Designing an antibody against a ruminant lipocalin

The target is a lipocalin/cytosolic fatty-acid binding domain-containing protein from Pecora, the group of ruminants that includes cattle, sheep and deer. Lipocalins are small barrel-shaped proteins, many of which carry greasy molecules.

Target sequence: MKVLVLSLLLGLVCDAQEADDQKTLSQLSGKWRTVYIASTRPEKIAEDGPFRAHVRYLVFDGEQGTVDFYFYVKLNGEWVAKHVTGQKTENNTYVVEYEGENKFEVIYASDTVLVVSVVNKDKNKKCGEIQLAGIFVKVNDIEEKALEIFKELLKLKGIEEKYIVNFFKGGDCPPCA

The binder is an antibody Fv, a heavy-chain variable domain (H:) paired with a light-chain variable domain (L:). Residues are numbered sequentially along each chain, so the numbers may differ from standard antibody schemes. Prefixed residues belong to the binder; those without a prefix belong to the target.

Starting antibody: VH: QVQLQQSRAELARPGASVKMSCKASGYTSINNIMQWVKQRPGQALEWIGYINLNKGTTKNNQKFKDKATLTADKSSSTAYMQLSSLTSDDSAVYYCARKVHAPEYWGQGTTLTVSS VL: DIVLTQSPAILSVTPGDSVSLSCRASQSISEYLHWYQQRSHESPRLLITYTFFLPSGIPSRFSGNGSGTDFTLNINSVETEDFGMYFCQQSTSFPFTFGGGTKLEIK

Modelled complex:
Amino acid sequence: MKVLVLSLLLGLVCDAQEADDQKTLSQLSGKWRTVYIASTRPEKIAEDGPFRAHVRYLVFDGEQGTVDFYFYVKLNGEWVAKHVTGQKTENNTYVVEYEGENKFEVIYASDTVLVVSVVNKDKNKKCGEIQLAGIFVKVNDIEEKALEIFKELLKLKGIEEKYIVNFFKGGDCPPCA
Amino acid sequence: QVQLQQSRAELARPGASVKMSCKASGYTSINNIMQWVKQRPGQALEWIGYINLNKGTTKNNQKFKDKATLTADKSSSTAYMQLSSLTSDDSAVYYCARKVHAPEYWGQGTTLTVSS
Amino acid sequence: DIVLTQSPAILSVTPGDSVSLSCRASQSISEYLHWYQQRSHESPRLLITYTFFLPSGIPSRFSGNGSGTDFTLNINSVETEDFGMYFCQQSTSFPFTFGGGTKLEIK
């Protein structure tokens, strides 16, 4: 399945097809695993951070215009299962209530990889907008193109690569249940 | 926090109609779907259908198309199900539940007894 | 309609035993299978959604696996509170359907 790449990555988007079919995003539903998350606020993705999200399942519902996120976070040393729902605003853009308001965008997607962008307005509202980016995979392999797009996204968001959290290198894993 | 409060038990005669309710509280309205499920004693659950509380649109199991009518009052976050032309086969516990695919929140059930 | 066949109909076990409950679909439902527990006189409780995911508050002794047509609910070291009915449900196509259930009872 070929997927949409947003114009944010102009050097790479000429090879991407634009998908405006809601049925195409619905085909992305399934098991996903977080590989990388990066943020302008590293404490939000550090240990016990609310955006250190171990994704397990995503459901894109084209008829209802929703996306459901099923994930784990570690809070106060304990794994907590989370389920949040986002409402579609544009073809690949959703508003999600979680630790404040989030604008979730699918930047690049294939059958096996998602590159995503999140802009968070913290519930305290004094911190301004928080930039986040991530890669989710269905298999233990990241397409070279997806990694290139992710790194360009980090540059656009002003996130240094040293702030990337690698979920596959940590020994800390939520229950396989 | 999310709570679904269903109306009290109903006793009805064959041929009558009943209307039961399910009021949602304690949550945001991002997911607007309310489902209805039937359970006869000692039997499996049967899906009746759902209603979108915001839009009023429905999806109905064909088996219940002429039996159950789903409506909603958006201002009170309340879903209604009317059962018509009652028979003894309609004696069951009826549950409301949130979300389309995998309802996580269930009401306590409304028992309907149809007897002559 | 997609038929879900659960087996066995009854499992009689002693607390501490580990058990597996089967649910088979009449056609592929991908991973859109959900498991519910229903104790006597209670509403159903979602145990597992999308085959694998345990909602908050579900003990880790529960787990699920499968894909397509063949699905399993596992309970590692059954506790006395686990006795009751277990149903599977598919959500790949309308109408949504439930299995006939497996009763887990004390031996």
């Amino acid at each position: 399945m070929k997927v949409l790449v947003l114009s944010l990555l102009l050097g790479l988007v000429c090879d991407a097809q634009e998908a405006d079919d809601q049925k195409t995003l619905s085909q992305l539903s399934g098991k996903w695993r977080t590989v990388y998350i990066a943020s302008t606020r590293p404490e939000k993705i550090a240990e016990d951070g609310p955006f250190r999200a171990h994704v397990r399942y995503l459901v894109f519902d084209g008829e209802q215009g929703t996306v459901d996120f099923y994930f784990y976070v570690k809070l106060n040393g304990e794994w907590v299962a989370k389920h949040v729902t986002g409402q579609k605003t544009e073809n690949n853009t959703y508003v999600v209530e979680y630790e404040g308001e989030n604008k979730f965008e699918v930047i690049y997607a294939s059958d096996t990889v998602l590159v995503v962008s999140v802009v968070n307005k913290d519930k305290n509202k004094k911190c301004g907008e928080i930039q986040l980016a991530g890669i989710f995979v269905k298999v233990n392999d990241i397409e070279e193109k997806a990694l290139e797009i992710f790194k360009e996204l980090l540059k656009l968001k002003g996130i240094e690569e040293k702030y990337i959290v690698n979920f596959f290198k940590g020994g800390d894993c939520p229950p396989c249940a | 926090q999310v709570q679904l409060q269903q109306s009290r038990a109903e006793l009805a005669r064959p041929g009558a109609s009943v209307k039961m309710s399910c009021k949602a509280s304690g949550y945001t309205s991002i997911n607007n779907i309310m489902q209805w499920v039937k359970q006869r004693p000692g039997q499996a659950l049967e899906w009746i259908g759902y209603i979108n509380l915001n839009k009023g649109t429905t999806k109905n199991n064909q088996k219940f198309k002429d039996k159950a009518t789903l409506t909603a009052d958006k201002s009170s976050s309340t879903a209604y199900m009317q059962l018509s032309s009652l028979t003894s086969d309609d004696s069951a516990v009826y549950y409301c539940a949130r979300k389309v695919h995998a309802p996580e929140y269930w009401g306590q059930g409304t028992t309907l007894t149809v007897s002559s | 309609d997609i038929v879900l066949t659960q087996s066995p109909a009854i499992l009689s076990v002693t607390p501490g035993d580990s058990v597996s409950l089967s649910c088979r679909a009449s056609q592929s439902i991908s991973e859109y299978l959900h498991w519910y527990q229903q104790r006597s006189h209670e509403s159903p409780r979602l145990l597992i959604t999308y085959t694998f995911f345990l909602p908050s508050g579900i003990p880790s002794r529960f787990s699920g696996n499968g894909s397509g047509t063949d699905f399993t609910l596992n309970i590692n070291s059954v506790e006395t509170e686990d006795f009751g009915m277990y149903f599977c449900q598919q959500s790949t196509s309308f109408p949504f359907t439930f299995g006939g259930g497996t009763k887990l009872e004390i031996k």

The site lies mostly on strands, with a few loop residues at its edge. One part is rich in aromatic and greasy side chains: Tyr57, Val59, Tyr70, Phe71, Tyr72 and Ala81. The rest is more polar, with Asp61, Glu63, Gln64, His83 and Thr85. At the start, the light chain covers the aromatic part, mainly through L:Tyr50 and L:Phe53, while the heavy chain sits over Gln64 and His83.

All structures and effects described here are a structural model's predictions, plausible but not tested in the lab. Each step tries one or two swaps on the template, meaning the best design so far.

1. The first step is L:Y32R, in CDR-L1. On the matter of L:Y32R, predicted binding improves by a large margin, and the variant becomes the template. The direct contacts hardly change: tyrosine and arginine alike touch Ser29, Tyr57 and Val59 only lightly. Elsewhere, H:Asn52 gains a hydrogen bond to Gln64. That is little to set against so large an effect, so the contacts leave it mostly unexplained.

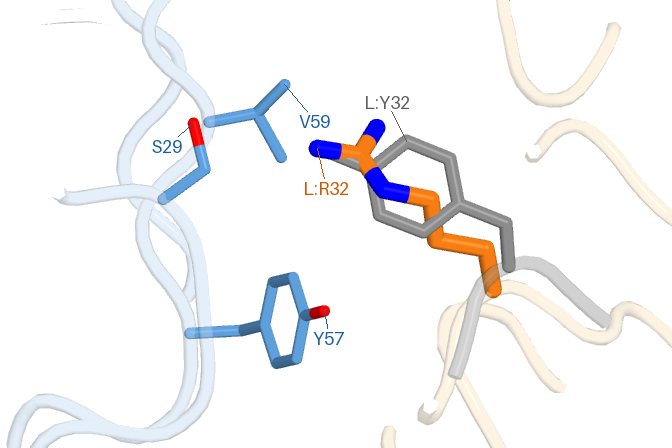
L:Y32R, with the old side chain in gray, the new one in orange and target residues Ser29, Tyr57 and Val59 in blue. Each close-up shows one of several predicted models, with close polar atoms joined by dashes; only those that persist from model to model count as bonds in the text.

2. Next come H:V100N in CDR-H3 and L:E31D in CDR-L1. H:V100N + L:E31D appears to improve binding to the target in the model, and it becomes the new template. H:Val100 only grazes Asp61, whereas asparagine hydrogen-bonds to it. L:Asp31 keeps the glutamate's hydrogen bond to Tyr57 and its packing there. H:Asn31 now packs on Thr85, H:His101 on Asp61 and H:Glu104 on His83. A polar side chain probably suits Asp61 better than a greasy one, but the two swaps are not separated.

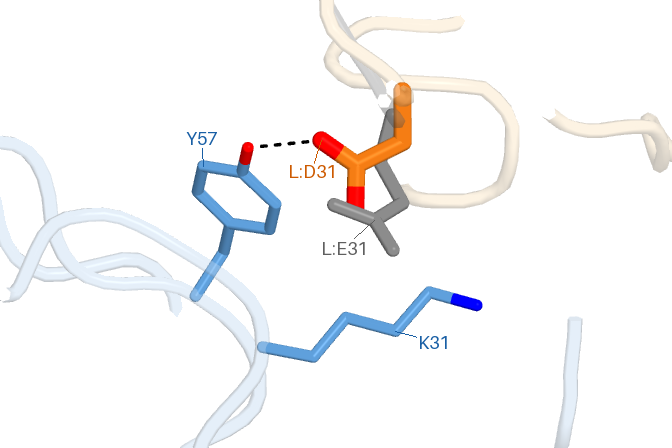
L:E31D beside target residues Lys31 and Tyr57.

3. This step is H:I30R, in CDR-H1. Binding-wise, the H:I30R variant is predicted to be about unchanged, and the template stays. Isoleucine packs on Thr85, Gly86 and Glu97. Arginine keeps the first two and exchanges Glu97 for Gln87, while H:Tyr27 moves in to pack on Glu97. The contacts look like an even trade.

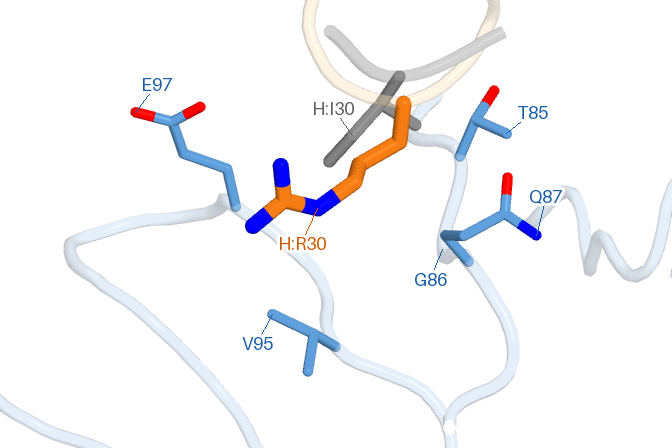
H:I30R near target residues Thr85, Gly86, Gln87, Val95 and Glu97.

4. Here H:N100G is paired with L:F52L, in CDR-L2. On the matter of H:N100G + L:F52L, predicted binding suffers, and the template stays. Glycine has no side chain to hydrogen-bond with Asp61, and only brushes His83. L:Phe52 packs on Lys31, Tyr57 and Ala177; the smaller leucine keeps only Ala177. H:His101 also stops packing on Asp61. H:Lys99 gains packing on His83 and a hydrogen bond to its backbone, and L:Asp31 now packs on Lys31, but these do not make up the difference. Either swap could be responsible.

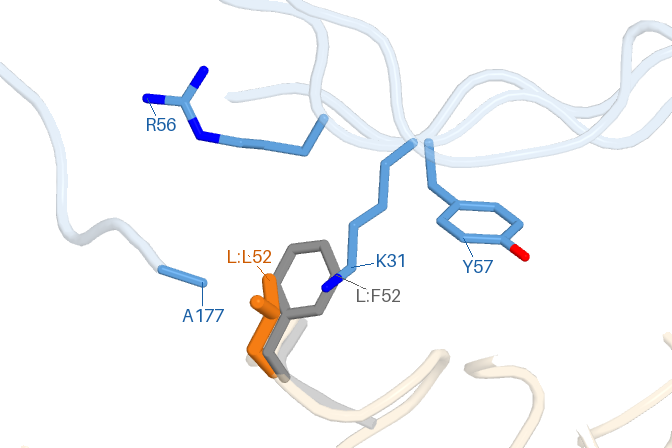
L:F52L beside target residues Lys31, Arg56, Tyr57 and Ala177.

5. The swap is H:N31T, in CDR-H1. H:N31T appears to have almost no effect on binding to the target in the model, so the template stays. Asparagine both packs on Thr85 and hydrogen-bonds to it; threonine only packs. H:Glu104 also loses its packing on His83. The hydrogen bond to Thr85 therefore seems to count for little.

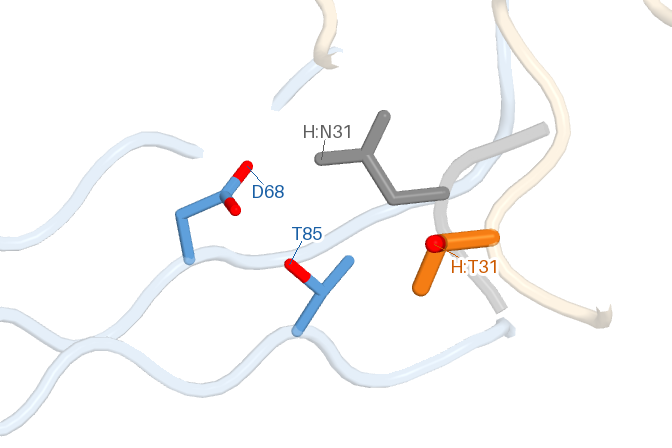
H:N31T near target residues Asp68 and Thr85.

6. Two light-chain swaps come together, L:D31V and L:F53D. Binding-wise, the L:D31V + L:F53D variant is predicted to be severely impaired, and the template stays. In the template, L:Asp31 bonds to and packs on Tyr57, while L:Phe53 packs on Arg56, Tyr70, Phe71, Tyr72 and Ala81. The model finds no placement of the variant it trusts, so there are no new contacts to compare. A small, charged aspartate is probably a poor replacement for phenylalanine on this largely aromatic surface, though L:D31V may share the blame.

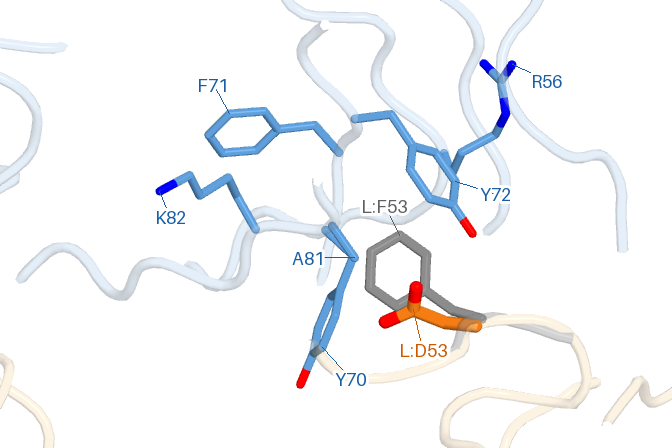
L:F53D laid onto the earlier design's pose, with target residues Arg56, Tyr70, Phe71, Tyr72, Ala81 and Lys82.

7. This step is L:Y50R, in CDR-L2. On the matter of L:Y50R, predicted binding suffers badly, and the template stays. Tyrosine packs on Tyr57, Val59 and Tyr70; arginine keeps only Tyr70, and the whole pose shifts. L:Phe53 picks up Tyr57 and Lys82, and the backbones of L:Leu54 and Ala81 hydrogen-bond. In exchange, H:Ile30 loses Gly86, H:Asn31 loses Thr85 and H:Asn52 loses its bond to Gln64. A likely reason is that a charged side chain fits this aromatic, greasy spot poorly.

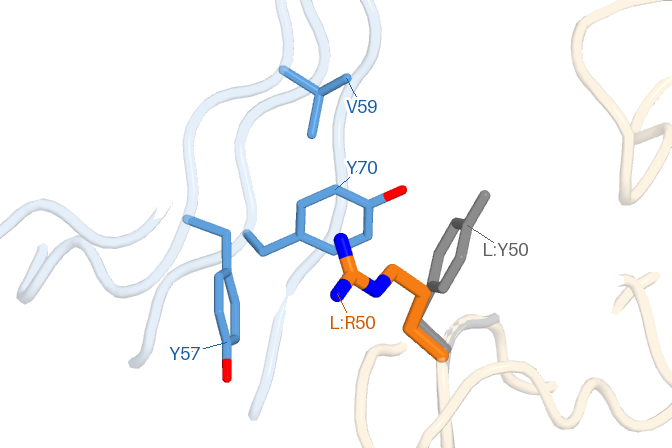
L:Y50R, with the old binder laid onto the new pose, near target residues Tyr57, Val59 and Tyr70.

8. H:K99G, in CDR-H3, is combined with L:R32Y, which restores the original tyrosine. H:K99G + L:R32Y appears to have little effect on binding to the target in the model, and the template stays. H:Lys99 only grazes His83 and Thr85, and glycine touches nothing steadily. L:Tyr32 lightly meets Ser29 and Tyr57. H:Lys55 gains a hydrogen bond to the backbone of Gln64, but H:His101 loses its bond to Asp61 and its packing there. Arginine's advantage at L:32 may thus depend on its surroundings, or H:K99G may offset its loss.

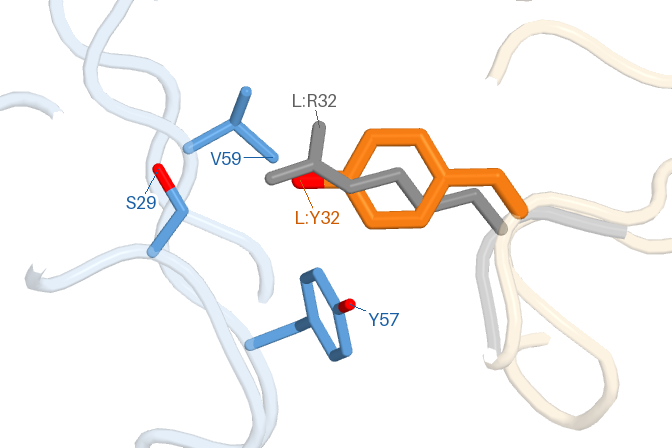
L:R32Y beside target residues Ser29, Tyr57 and Val59.

9. L:Tyr50 is changed again, by L:Y50H. Binding-wise, the L:Y50H variant is predicted to be about unchanged, and the template stays. Histidine packs on Tyr57 and Tyr70 and adds a hydrogen bond to Tyr70, but gives up Val59. H:His101 moves its hydrogen bond from Asp61 to Asp68. Histidine is also aromatic, which may be why it can stand in for tyrosine.

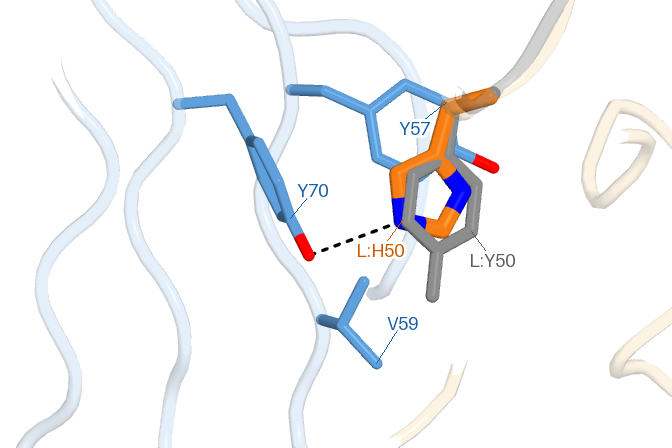
L:Y50H near target residues Tyr57, Val59 and Tyr70.

10. The swap is H:K99E, a reversal of charge in CDR-H3. On the matter of H:K99E, predicted binding is essentially unaffected, and the template stays. Lysine lightly touches His83 and Thr85, while glutamate hydrogen-bonds to His83. The new bond brings no visible gain, and the contacts do not show why.

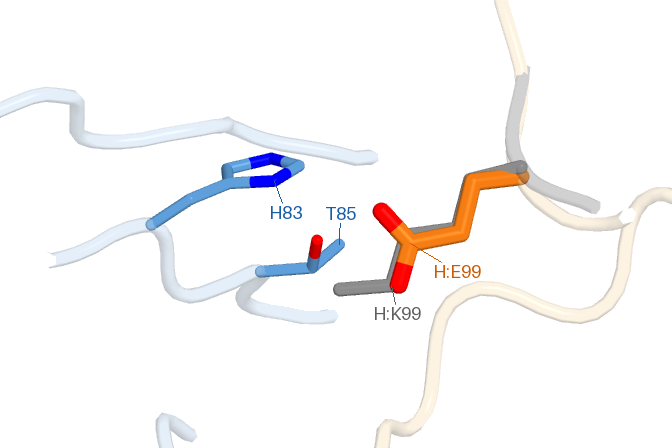
H:K99E beside target residues His83 and Thr85.

11. L:Y50N and L:F53Y are made together. L:Y50N + L:F53Y appears to impair binding to the target severely in the model, and the template stays. L:Tyr53 keeps all of phenylalanine's packing and adds hydrogen bonds to the backbone of Phe71 and Lys82. L:Asn50, however, packs only on Tyr57, losing Val59 and Tyr70. H:His101 loses its bond to Asp61, and H:Glu104 its packing on His83. Suspicion falls on the small, non-aromatic asparagine, but the pair leaves this unproven.

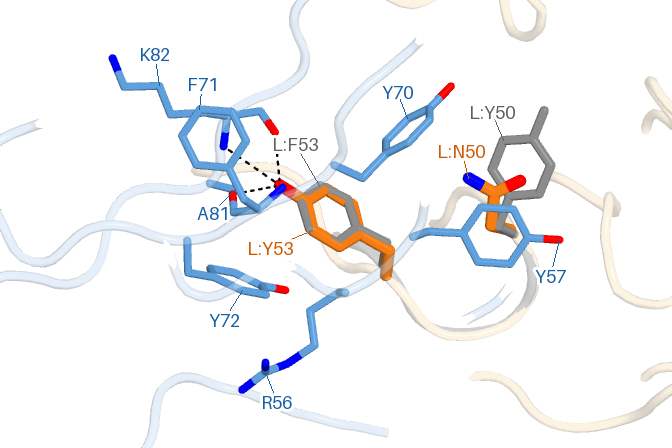
L:Y50N and L:F53Y, with target residues Arg56, Tyr57, Tyr70, Phe71, Tyr72, Ala81 and Lys82.

12. Now L:Y50K is tried alone. Binding-wise, the L:Y50K variant is predicted to be severely impaired, and the template stays. Lysine still packs on Tyr57 and Tyr70 but loses Val59, and the binder settles in a different pose. Histidine also gives up Val59, at little predicted cost, so that contact alone is not the answer. Lysine's charge and lack of a ring are the likelier problem.

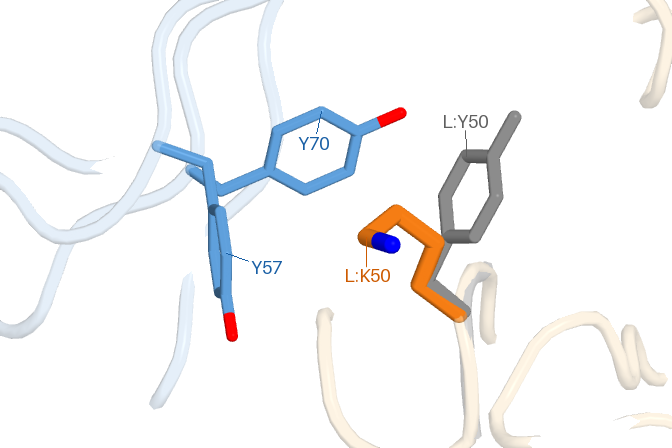
L:Y50K, with the old binder laid onto the new pose, near target residues Tyr57 and Tyr70.

13. H:Y50D, in CDR-H2, is joined by L:D31N. On the matter of H:Y50D + L:D31N, predicted binding suffers badly, and the template stays. H:Tyr50 only grazes Gln64, while L:Asp31 bonds to and packs on Tyr57. Again the model offers no placement it trusts, so the contacts cannot explain the loss or say which swap causes it.

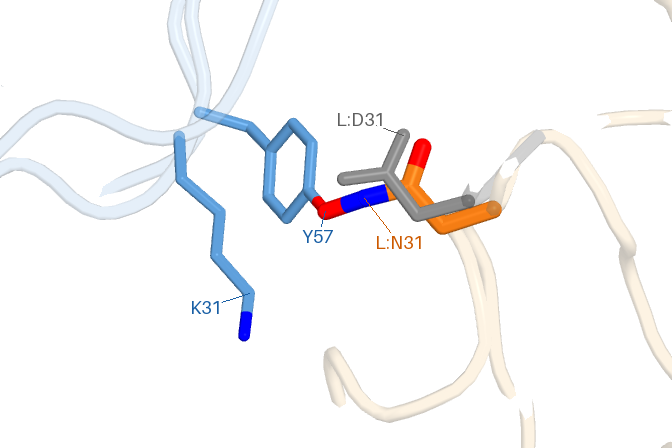
L:D31N beside target residues Lys31 and Tyr57.

14. The swap is H:I30T, in CDR-H1. H:I30T appears to have little effect on binding to the target in the model, and the template stays. Isoleucine's packing on Thr85, Gly86 and Glu97 gives way to packing on Gln87 and a hydrogen bond to the backbone of Thr85. Polar contacts seem to replace greasy ones here at little cost.

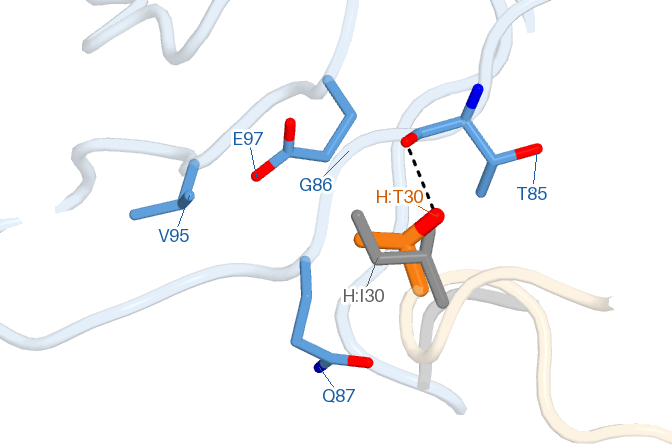
H:I30T near target residues Thr85, Gly86, Gln87, Val95 and Glu97.

15. Two CDR-H2 swaps come together, H:Y50F and H:N52L. Binding-wise, the H:Y50F + H:N52L variant is predicted to be impaired, and the template stays. H:Phe50 loses even tyrosine's light touch on Gln64. H:Asn52 hydrogen-bonds to Gln64, which leucine's greasy side chain cannot do; it only skims Glu63 and Gln64. H:Lys59 loses its salt bridge with Glu63, and H:Asn100 and H:His101 lose contacts with Asp61, while H:Lys99 gains packing on His83. The two swaps are not separated.

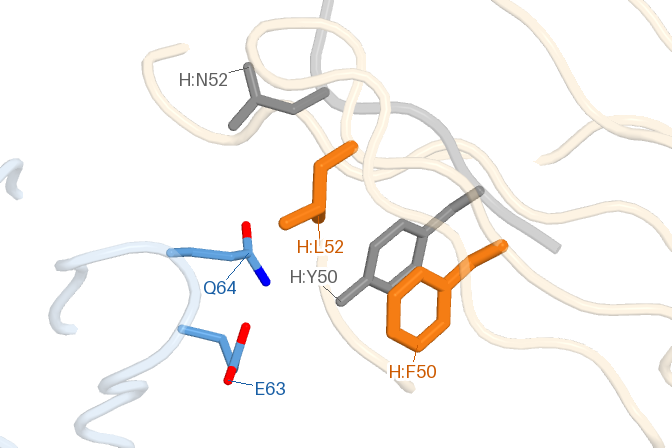
H:Y50F and H:N52L beside target residues Glu63 and Gln64.

16. H:N100P is paired with L:Y50W. On the matter of H:N100P + L:Y50W, predicted binding suffers, and the template stays. L:Trp50 keeps tyrosine's packing on Tyr57, Val59 and Tyr70 and adds a hydrogen bond to Tyr70. H:Pro100 loses the bond to Asp61 and makes no steady contact. H:Lys99 gains packing on His83 and a bond to Thr85, while H:Glu104 loses its packing on His83. The contacts point towards proline, without proving it.

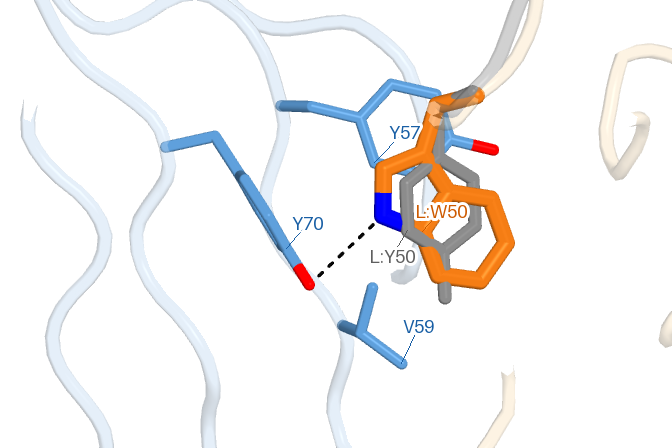
L:Y50W near target residues Tyr57, Val59 and Tyr70.

17. The swap is H:K55R, in CDR-H2. H:K55R appears to have little effect on binding to the target in the model, and the template stays. Lysine grazes Gln64; arginine, with the same charge, grazes Glu63, Gln64 and Gln87. Light contacts replace a light contact.

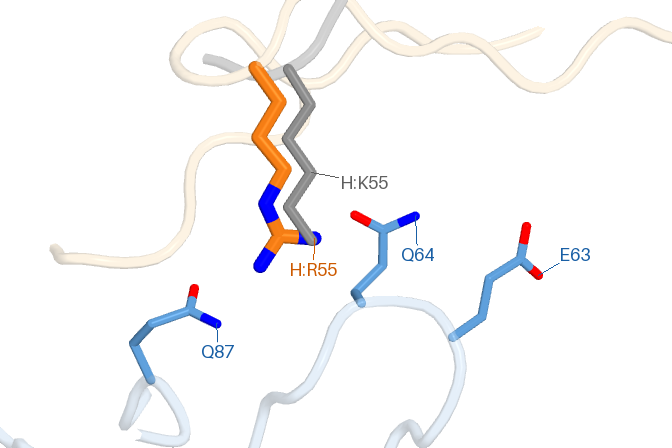
H:K55R beside target residues Glu63, Gln64 and Gln87.

The best design overall is the one from step 2, carrying L:Y32R, H:V100N and L:E31D. It is predicted to bind far better than the starting antibody, in a pose the model holds with confidence.

Final design: VH: QVQLQQSRAELARPGASVKMSCKASGYTSINNIMQWVKQRPGQALEWIGYINLNKGTTKNNQKFKDKATLTADKSSSTAYMQLSSLTSDDSAVYYCARKNHAPEYWGQGTTLTVSS VL: DIVLTQSPAILSVTPGDSVSLSCRASQSISDRLHWYQQRSHESPRLLITYTFFLPSGIPSRFSGNGSGTDFTLNINSVETEDFGMYFCQQSTSFPFTFGGGTKLEIK

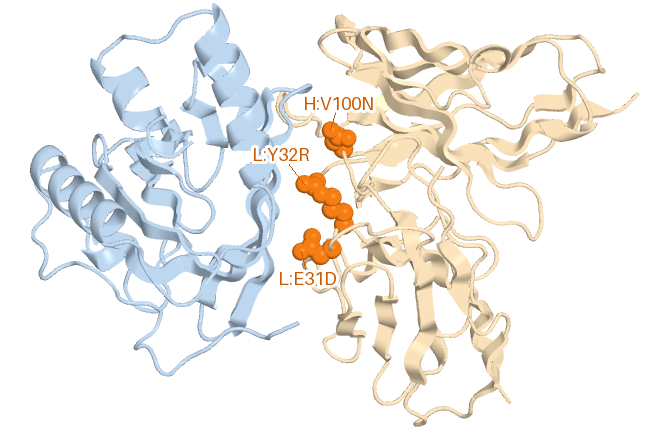
The whole final complex, with the target in pale blue, the binder in pale orange and the side chains that differ from the start as orange spheres.

What does this target want from a binder? The predictions favor an aromatic light-chain surface against Tyr57, Val59, Tyr70, Phe71 and Tyr72. At L:50, tyrosine or histidine serves, while lysine and arginine are best avoided; asparagine also looks poor, though it was tried only in a pair. Phenylalanine at L:53 covers the widest patch, and aspartate there is a doubtful choice. L:Phe52 looks worth keeping, on paired evidence alone.

At L:31, the predictions favor an acid that reaches Tyr57; valine and asparagine both appear in badly weakened pairs. L:Arg32 brings a large predicted gain that its contacts do not explain.

On the heavy chain, polar side chains suit the polar side of the site: H:Asn100 for Asp61 and H:Asn52 for Gln64. Replacing either with a residue that cannot make its bond coincides with weaker predicted binding, always alongside a second swap. Positions H:30, H:31, H:55 and H:99 look tolerant, so they offer room for change but, on these predictions, little to gain.